The binder, a nanobody, covered a patch on a nucleotidyltransferase domain protein from Eubacteriales, formed mainly by the target's N-terminal helix and C-terminal strand. Its framework lay against the helix, CDR1 and CDR2 met the strand and its surroundings, and CDR3 spanned both elements.

Target sequence: MKMHSQEQIQTITKEIVDEVIQLLQENVYKIVLYGSYARGDFTKESDIDVLILLNCDKEQVMKYRKQISRLSSRIGLKNDVEVSLLLRDRETFEKQGDTLPFYKNVKKEGVALYE

Starting nanobody: DVQLVESGGGLVQPGGSLRLSCAYSGSVSRFITLDWYRQAPGKERELVAGIIIGIESGADSTNYADSVKGRFTISRDSAKNTVYLQMNSLKPEDTAVYYCNAFAIRRRRAEIYWGQGTQVTVSS

The two are predicted to dock like this:
Amino acid sequence: MKMHSQEQIQTITKEIVDEVIQLLQENVYKIVLYGSYARGDFTKESDIDVLILLNCDKEQVMKYRKQISRLSSRIGLKNDVEVSLLLRDRETFEKQGDTLPFYKNVKKEGVALYE
Amino acid sequence: DVQLVESGGGLVQPGGSLRLSCAYSGSVSRFITLDWYRQAPGKERELVAGIIIGIESGADSTNYADSVKGRFTISRDSAKNTVYLQMNSLKPEDTAVYYCNAFAIRRRRAEIYWGQGTQVTVSS
């Protein structure tokens, strides 16, 4: 894999946000960048890690997983980078955000891309 | 509308110092990153220094290109809506147009903003 410049990552990240909003529209509550790209210590093997929080319940979130998986693969292939899009309902994130290690790390290190 | 205006560039001898300023105006909900880039003639634009603005207060971090680490310092004064790049121990290879860049949320969308650039020339 090719090492991307910061400018390229910024553009890819905006593309992710725009495509997610286009697909899910008013269902999107927040989009958060986390992991090495949010910390600024990424390598050529690093995924672009994005958490998408939806205003719908867990069952509705599951209906979007295949569409989101296809979106992440398309953007990843287009830009020669691994894109990881994680969908979660807002309620679970807010209730478990201070107890589960993953959600705590997202709150600590994450960068809001949409809110 | 969001605008970025750089200033402070100029001609300086090797070993000298310059301080670049980027005044930003307009309304954003939140900044994601505030960065300085540079582009030398015939080269691609590259990140020089950046501030990554975390969700939590105090979670901001800075990063630097290896070529400037220890010599350049990025900082921000939110009260003055300004980002600074302090450049010390300047070398001829630092000669470039320096650009301010903001990645920010405006009206619930992530947007990318660029300044027009300011020339820095390091020459004897």
């Amino acid at each position: 894999m090719k090492m991307h410049s910061q400018e390229q990552i910024q553009t890819i990240t905006k593309e992710i946000v725009d495509e997610v909003i286009q697909l899910l529209q008013e269902n999107v509550y927040k989009i958060v960048l986390y992991g090495s790209y949010a910390r600024g210590d990424f390598t050529k093997e690093s995924d672009i890690d994005v958490l998408i929080l939806l205003n719908c319940d867990k069952e509705q979130v599951m209906k979007y997983r295949k569409q989101i998986s296809r979106l992440s693969s398309r953007i990843g292939l287009k830009n020669d980078v691994e894109v990881s899009l994680l969908l979660r309902d807002r309620e679970t994130f807010e209730k478990q955000g201070d107890t589960l290690p993953f959600y705590k790390n997202v709150k600590k290190e994450g960068v809001a891309l949409y809110e | 509308d969001v605008q970025l205006v750089e200033s402070g560039g100029g001609l300086v001898q090797p070993g000298g110092s310059l301080r670049l300023s980027c005044a930003y105006s307009g309304s954003v909900s939140r900044f994601i990153t505030l960065d300085w880039y540079r582009q030398a003639p015939g080269k691609e634009r590259e990140l020089v220094a950046g501030i990554i603005i975390g969700i939590e207060s105090g979670a901001d971090s800075t990063n630097y290109a290896d070529s400037v680490k220890g010599r350049f310092t990025i900082s921000r004064d939110s009260a003055k809506n300004t980002v600074y790049l302090q450049m010390n121990s300047l070398k001829p290879e630092d000669t470039a147009v320096y650009y301010c860049n903001a990645f920010a949320i405006r009206r619930r969308r992530a947007e990318i903003y660029w300044g027009q650039g300011t020339q820095v020339t390091v020459s004897s």

Residues are numbered sequentially along each chain, without an antibody numbering scheme. All structures and binding changes came from a structure prediction model's assessment of each interface, and none was measured.

The first mutant combined R30Y and I112L. In CDR1, R30 had rested against the target's A112 and formed a salt bridge with its E115, while I112 in CDR3 had lain on Q10 and K14 of the target helix. Predicted binding got far worse. The model could not place this mutant reliably, and neither mutation could be blamed individually.

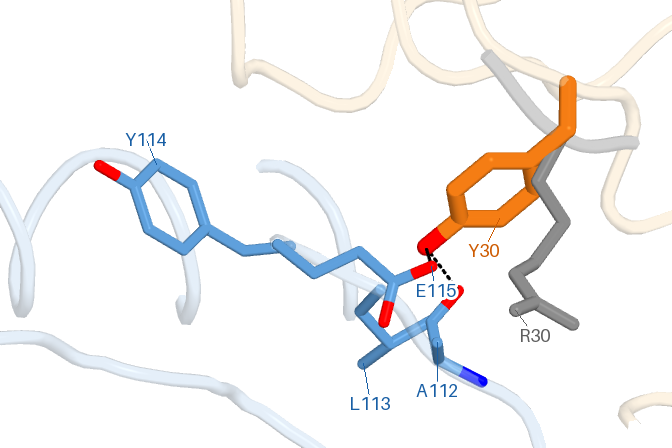
R30Y is shown near target A112 and E115, with the old side chain gray, the new one orange and target residues blue. These views use one predicted model apiece and draw its polar contacts as dashes; the text counts only contacts that most of the models share.

I105N and I112T made two CDR3 isoleucines polar. I105 had lain along target residues A112 to E115, and I112 against the helix. Next to the starting design, this mutant was predicted to bind far worse. No dependable binding arrangement emerged, perhaps because nonpolar packing was lost at one or both sites.

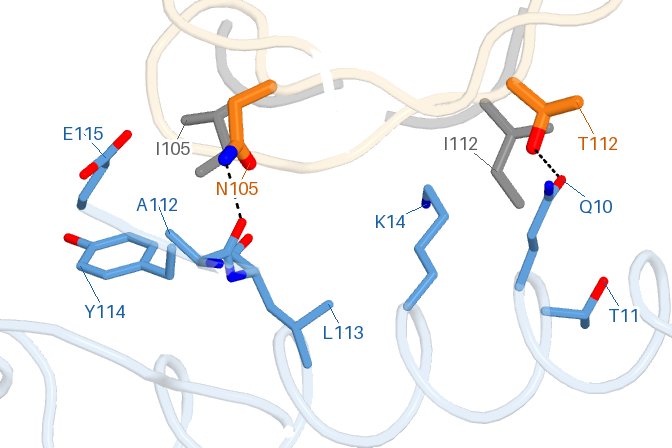
I105N and I112T are shown with target Q10, K14 and A112 to E115.

Another mutant paired I32F with E111K. I32 in CDR1 had touched the target's V111 and L113, and E111 in CDR3 had formed a salt bridge with target K14. Affinity was estimated to be far lower than at the start. The mutant's position was uncertain, but crowding by phenylalanine or repulsion between the lysines could have been responsible.

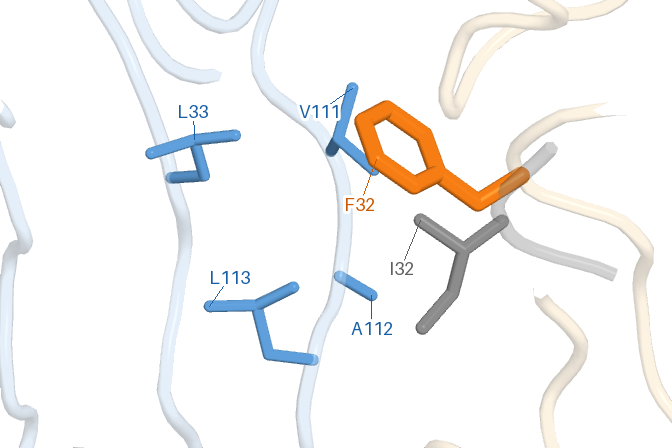
I32F is shown beside target V111, A112 and L113.

R108V replaced a CDR3 arginine that had leaned on target Y114 and hydrogen-bonded to both that residue and the backbone of target E115. Recognition of the target was predicted to deteriorate sharply. Although the new contacts could not be resolved, valine probably lacked the reach, as well as the hydrogen-bond donors, to stand in for arginine.

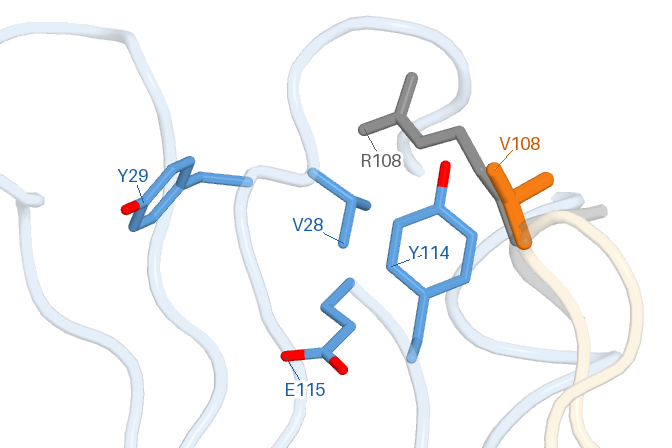
R108V is shown with target Y29, Y114 and E115.

S29D and F103Y came together. S29 in CDR1 had made no consistent target contact, whereas F103 in CDR3 had sat on Q10, T13 and K14 of the target helix. With both in place, modelled binding was stronger, and this mutant became the best design so far. D29 also made no lasting contact. Y103 packed against target Q10 and L113 and hydrogen-bonded to target T13 and the backbone of Q10 and K14. Elsewhere, binder T33 gained a hydrogen bond to target Q10, and binder A110 lost contact with target V17. Tyrosine keeps the aromatic ring and adds a hydroxyl suited to this polar surface, a plausible explanation, although neither mutation was tested alone.

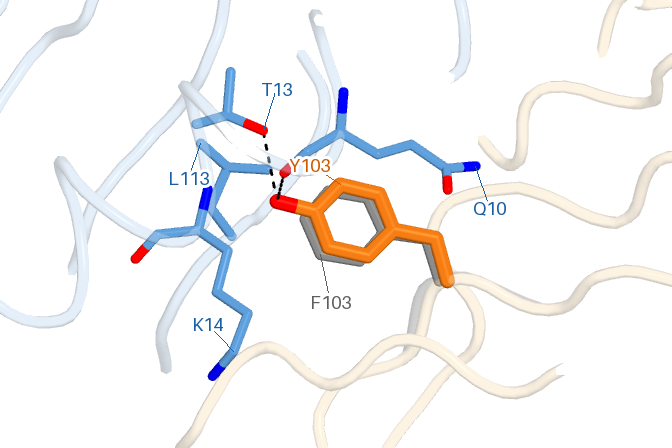
F103Y is shown among target Q10, T13, K14 and L113.

On that new background, I55Y was combined with I112L. I55 in CDR2 had nestled against target V32, G110, V111 and A112, sharing a backbone hydrogen bond with G110, and binder I112 had covered target Q10 and K14. The pair was computed to be strongly detrimental to binding. No trustworthy complex resulted. Tyrosine may have been too large for its site, but I112L, also present in the first mutant, could equally have caused the loss.

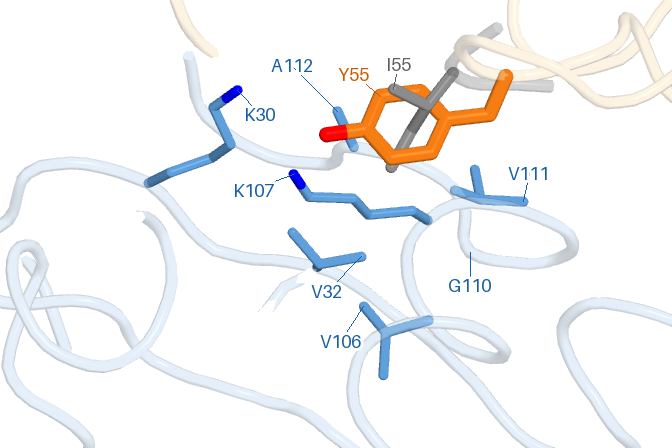
I55Y is shown with target V32, G110, V111 and A112.

I112D changed only the isoleucine lying on target Q10 and K14. Predicted binding became much worse, and the model found no convincing placement. An aspartate might seem a natural partner for the target's lysine, but the result suggested that this site favored nonpolar contact with the carbon stems of those two side chains.

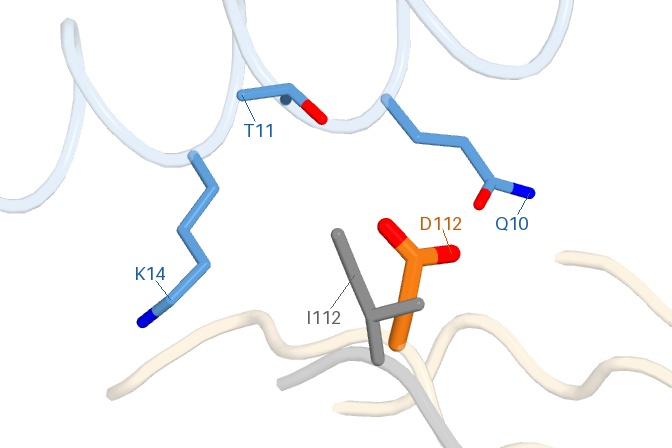
I112D is laid onto the earlier design's pose, beside target Q10, T11 and K14.

G54R put a long side chain on a CDR2 position that had only grazed target G110. Compared with the best design so far, the mutant was predicted to bind better, and the mutation was kept. R54 hydrogen-bonded to the backbone of target A38 and E109 and lay against E109, while binder E56 lost contact with target K107. Arginine probably helped by reaching backbone carbonyls that glycine had left unused.

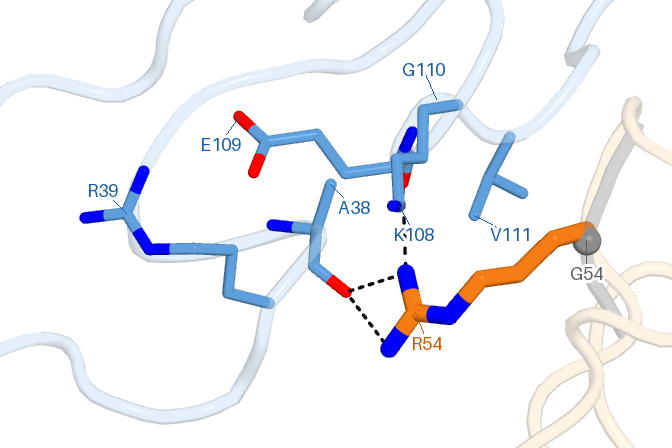
G54R is shown with target A38, E109 and G110.

A110E enlarged a CDR3 alanine whose backbone had hydrogen-bonded to target K14. Estimated affinity was far below that of the best design so far. E110 kept that bond, added another to the backbone of K14, and packed against target K14 and V17. However, binder I112 lost its hold on target Q10 and K14. The glutamate appeared to gain its contacts at the expense of a more valuable neighbor.

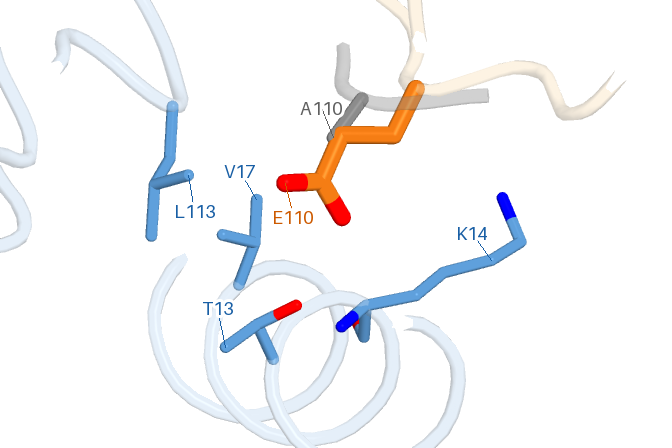
A110E is shown beside target T13, K14 and V17.

R30I and I52K altered the arginine paired with target E115 and a CDR2 isoleucine that had just brushed target A38 and V111. Recognition was expected to suffer greatly. I30 still touched target E115, without the salt bridge, and K52 lay against target A38. The cost might have come from confining a charged lysine at the interface or from placing a hydrophobic residue beside a glutamate, and this mutant did not separate the two.

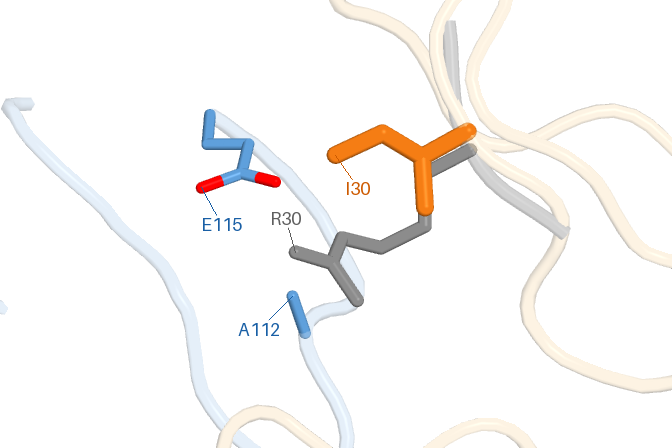
R30I is shown with target A112 and E115.

T33S, N101T and I112T all involved target Q10. In the binder, T33 had lightly touched it, N101 had hydrogen-bonded to it, and I112 had covered it along with target K14. With these mutations, modelled binding was much weaker than for the best design so far. S33 and T101 made no stable contact, while T112 hydrogen-bonded to Q10. Binder D35 and R108 gained hydrogen bonds, but binder I32, R54 and I55 each lost some packing. The new polar contacts apparently did not repay the losses.

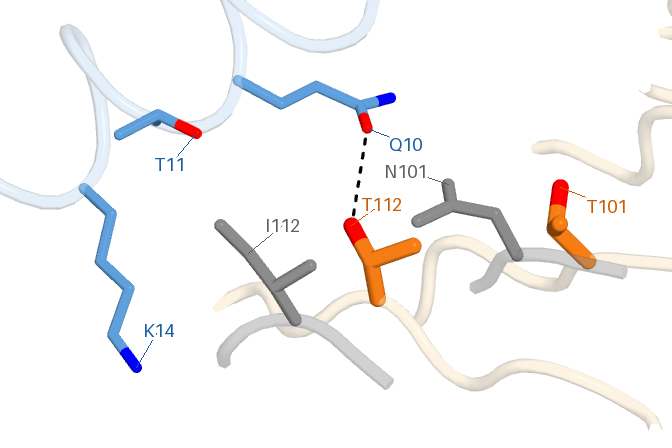
I112T and N101T are shown near target Q10, T11 and K14.

E56M replaced a CDR2 glutamate that had rested on target K108. The mutation was predicted to be neutral for binding and was not kept. M56 rested on target K107 instead. Binder R108 and A110 gained backbone hydrogen bonds to the target's C-terminal segment, while binder R54 lost its hydrogen bonds and binder I32 left target L113. These shifts may have cancelled, and the charge at position 56 seemed dispensable.

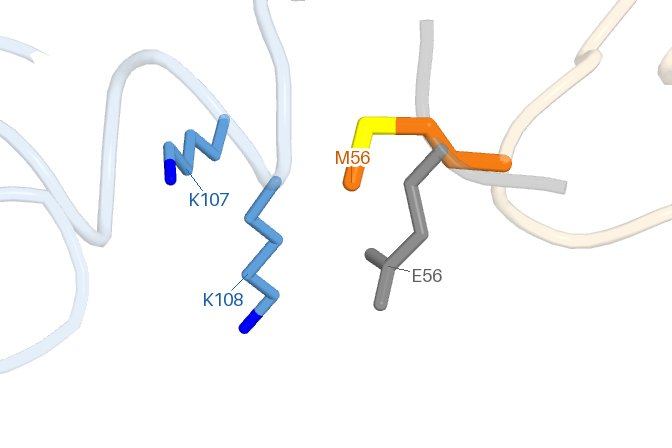
E56M is shown beside target K107 and K108.

R30G removed the side chain that had formed the salt bridge with target E115. Predicted binding stayed about where it was, and arginine was retained. G30 had no persistent target contact, which suggested that the salt bridge contributed little overall, as is common for ion pairs accessible to water.

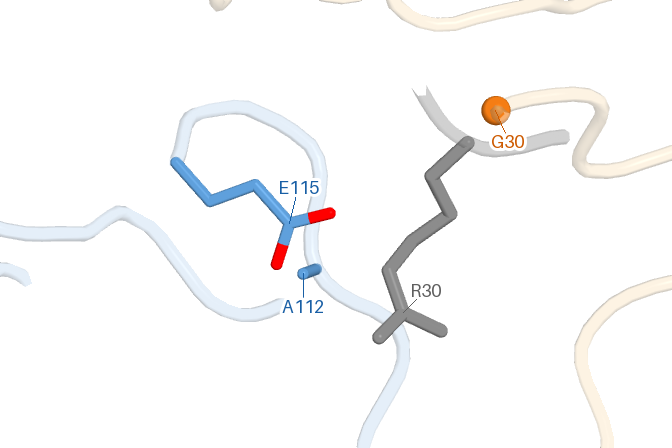
R30G is shown with target A112 and E115.

E56Y and R108F introduced two aromatic rings. E56 had touched target K108, and binder R108 had both packed against and hydrogen-bonded to target Y114. Next to the best design so far, this mutant was predicted to bind far worse. Y56 met target F93 and K107, and F108 still touched Y114 but without the hydrogen bond. Binder I55 also lost its packing and backbone bond with target G110. Either the missing arginine or the disturbance in CDR2 could have accounted for the decline.

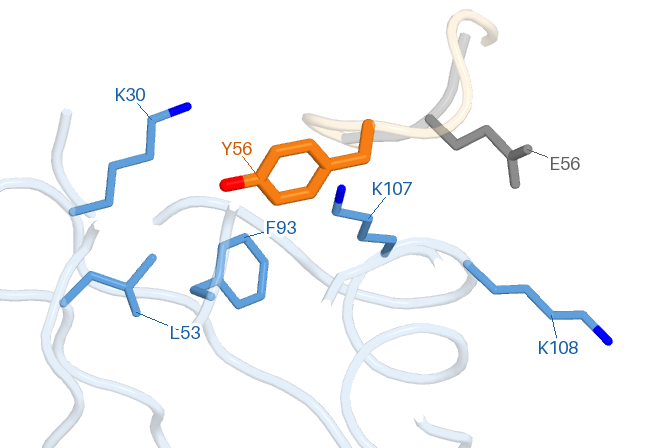
E56Y is shown with target F93, K107 and K108.

R30W exchanged the arginine paired with target E115 for tryptophan. Affinity was estimated to be lower than that of the best design so far. W30 only skimmed target A112 and E115, and the binder's framework residue Y37 lost contact with target E7. Since glycine had been tolerated, the bulky ring was a likelier cause than the missing salt bridge.

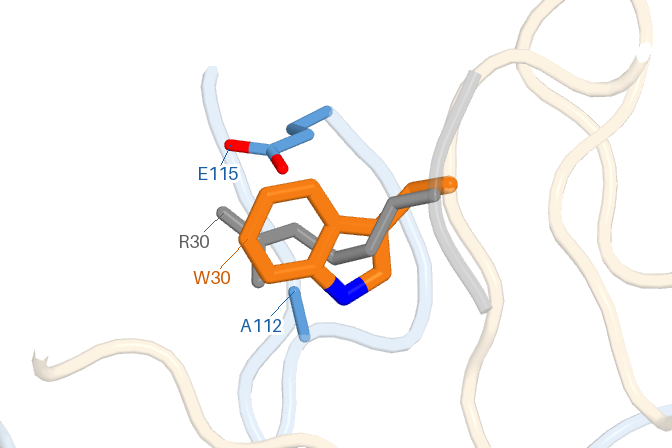
R30W is shown near target A112 and E115.

S57P, A104V and R109K were made together. S57 in CDR2 and A104 in CDR3 had no regular target contacts, while R109 in CDR3 had formed a salt bridge with target D18. Recognition was predicted to improve, and all three mutations were kept. P57 and V104 still made no firm contact, and K109 scarcely reached D18, so the contacts did not explain the gain. Proline and valine restrict backbone motion and might have steadied the loops.

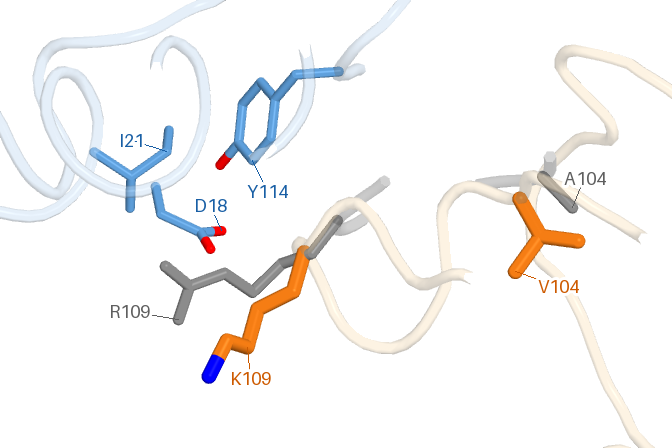
R109K and A104V are shown with target D18, I21 and Y114.

The best design overall thus carried S29D, G54R, S57P, F103Y, A104V and R109K. It was predicted to bind far better than the starting nanobody, with a confidently modelled interface.

Final sequence: DVQLVESGGGLVQPGGSLRLSCAYSGSVDRFITLDWYRQAPGKERELVAGIIIRIEPGADSTNYADSVKGRFTISRDSAKNTVYLQMNSLKPEDTAVYYCNAYVIRRRKAEIYWGQGTQVTVSS

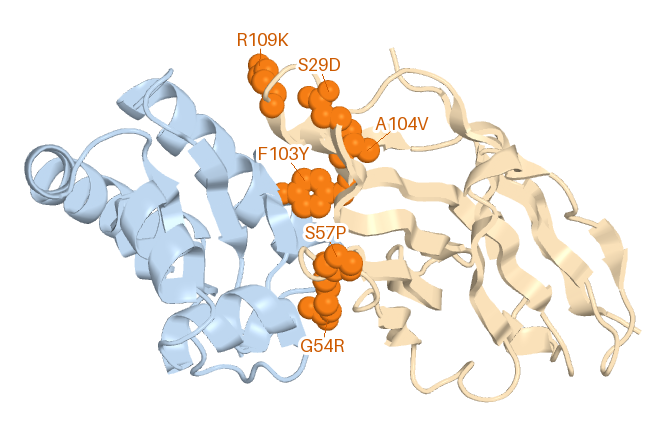
The final complex is shown with the target pale blue, the binder pale orange and the side chains that differ from the start as orange spheres.

Along the target helix, the predictions favored a binder that surrounded Q10 and K14, with tyrosine at binder position 103, hydrogen-bonding asparagine at 101, isoleucine at 112 and a small alanine at 110. Framework residues Y37, R45, L47 and W114 supported this contact at target Q6 and E7, but were never varied. Around the target's C-terminal strand, the predictions favored binder arginines at 54, to reach backbone carbonyls, and at 108, to hold target Y114, with isoleucines at binder positions 32, 55 and 105 for nonpolar packing. Single mutations supported the choices at 54, 108, 110 and 112, whereas the others rested on combined mutations.

The charges at binder positions 30 and 56 each appeared optional. The changes to avoid, according to the predictions, were an acidic residue at 110 or 112, a hydrophobic replacement at 108 and a bulky ring at 30. Added hydrogen bonds accompanied predicted gains when the surrounding packing largely survived, but did not rescue mutants that lost the nonpolar contact between binder position 112 and the target helix.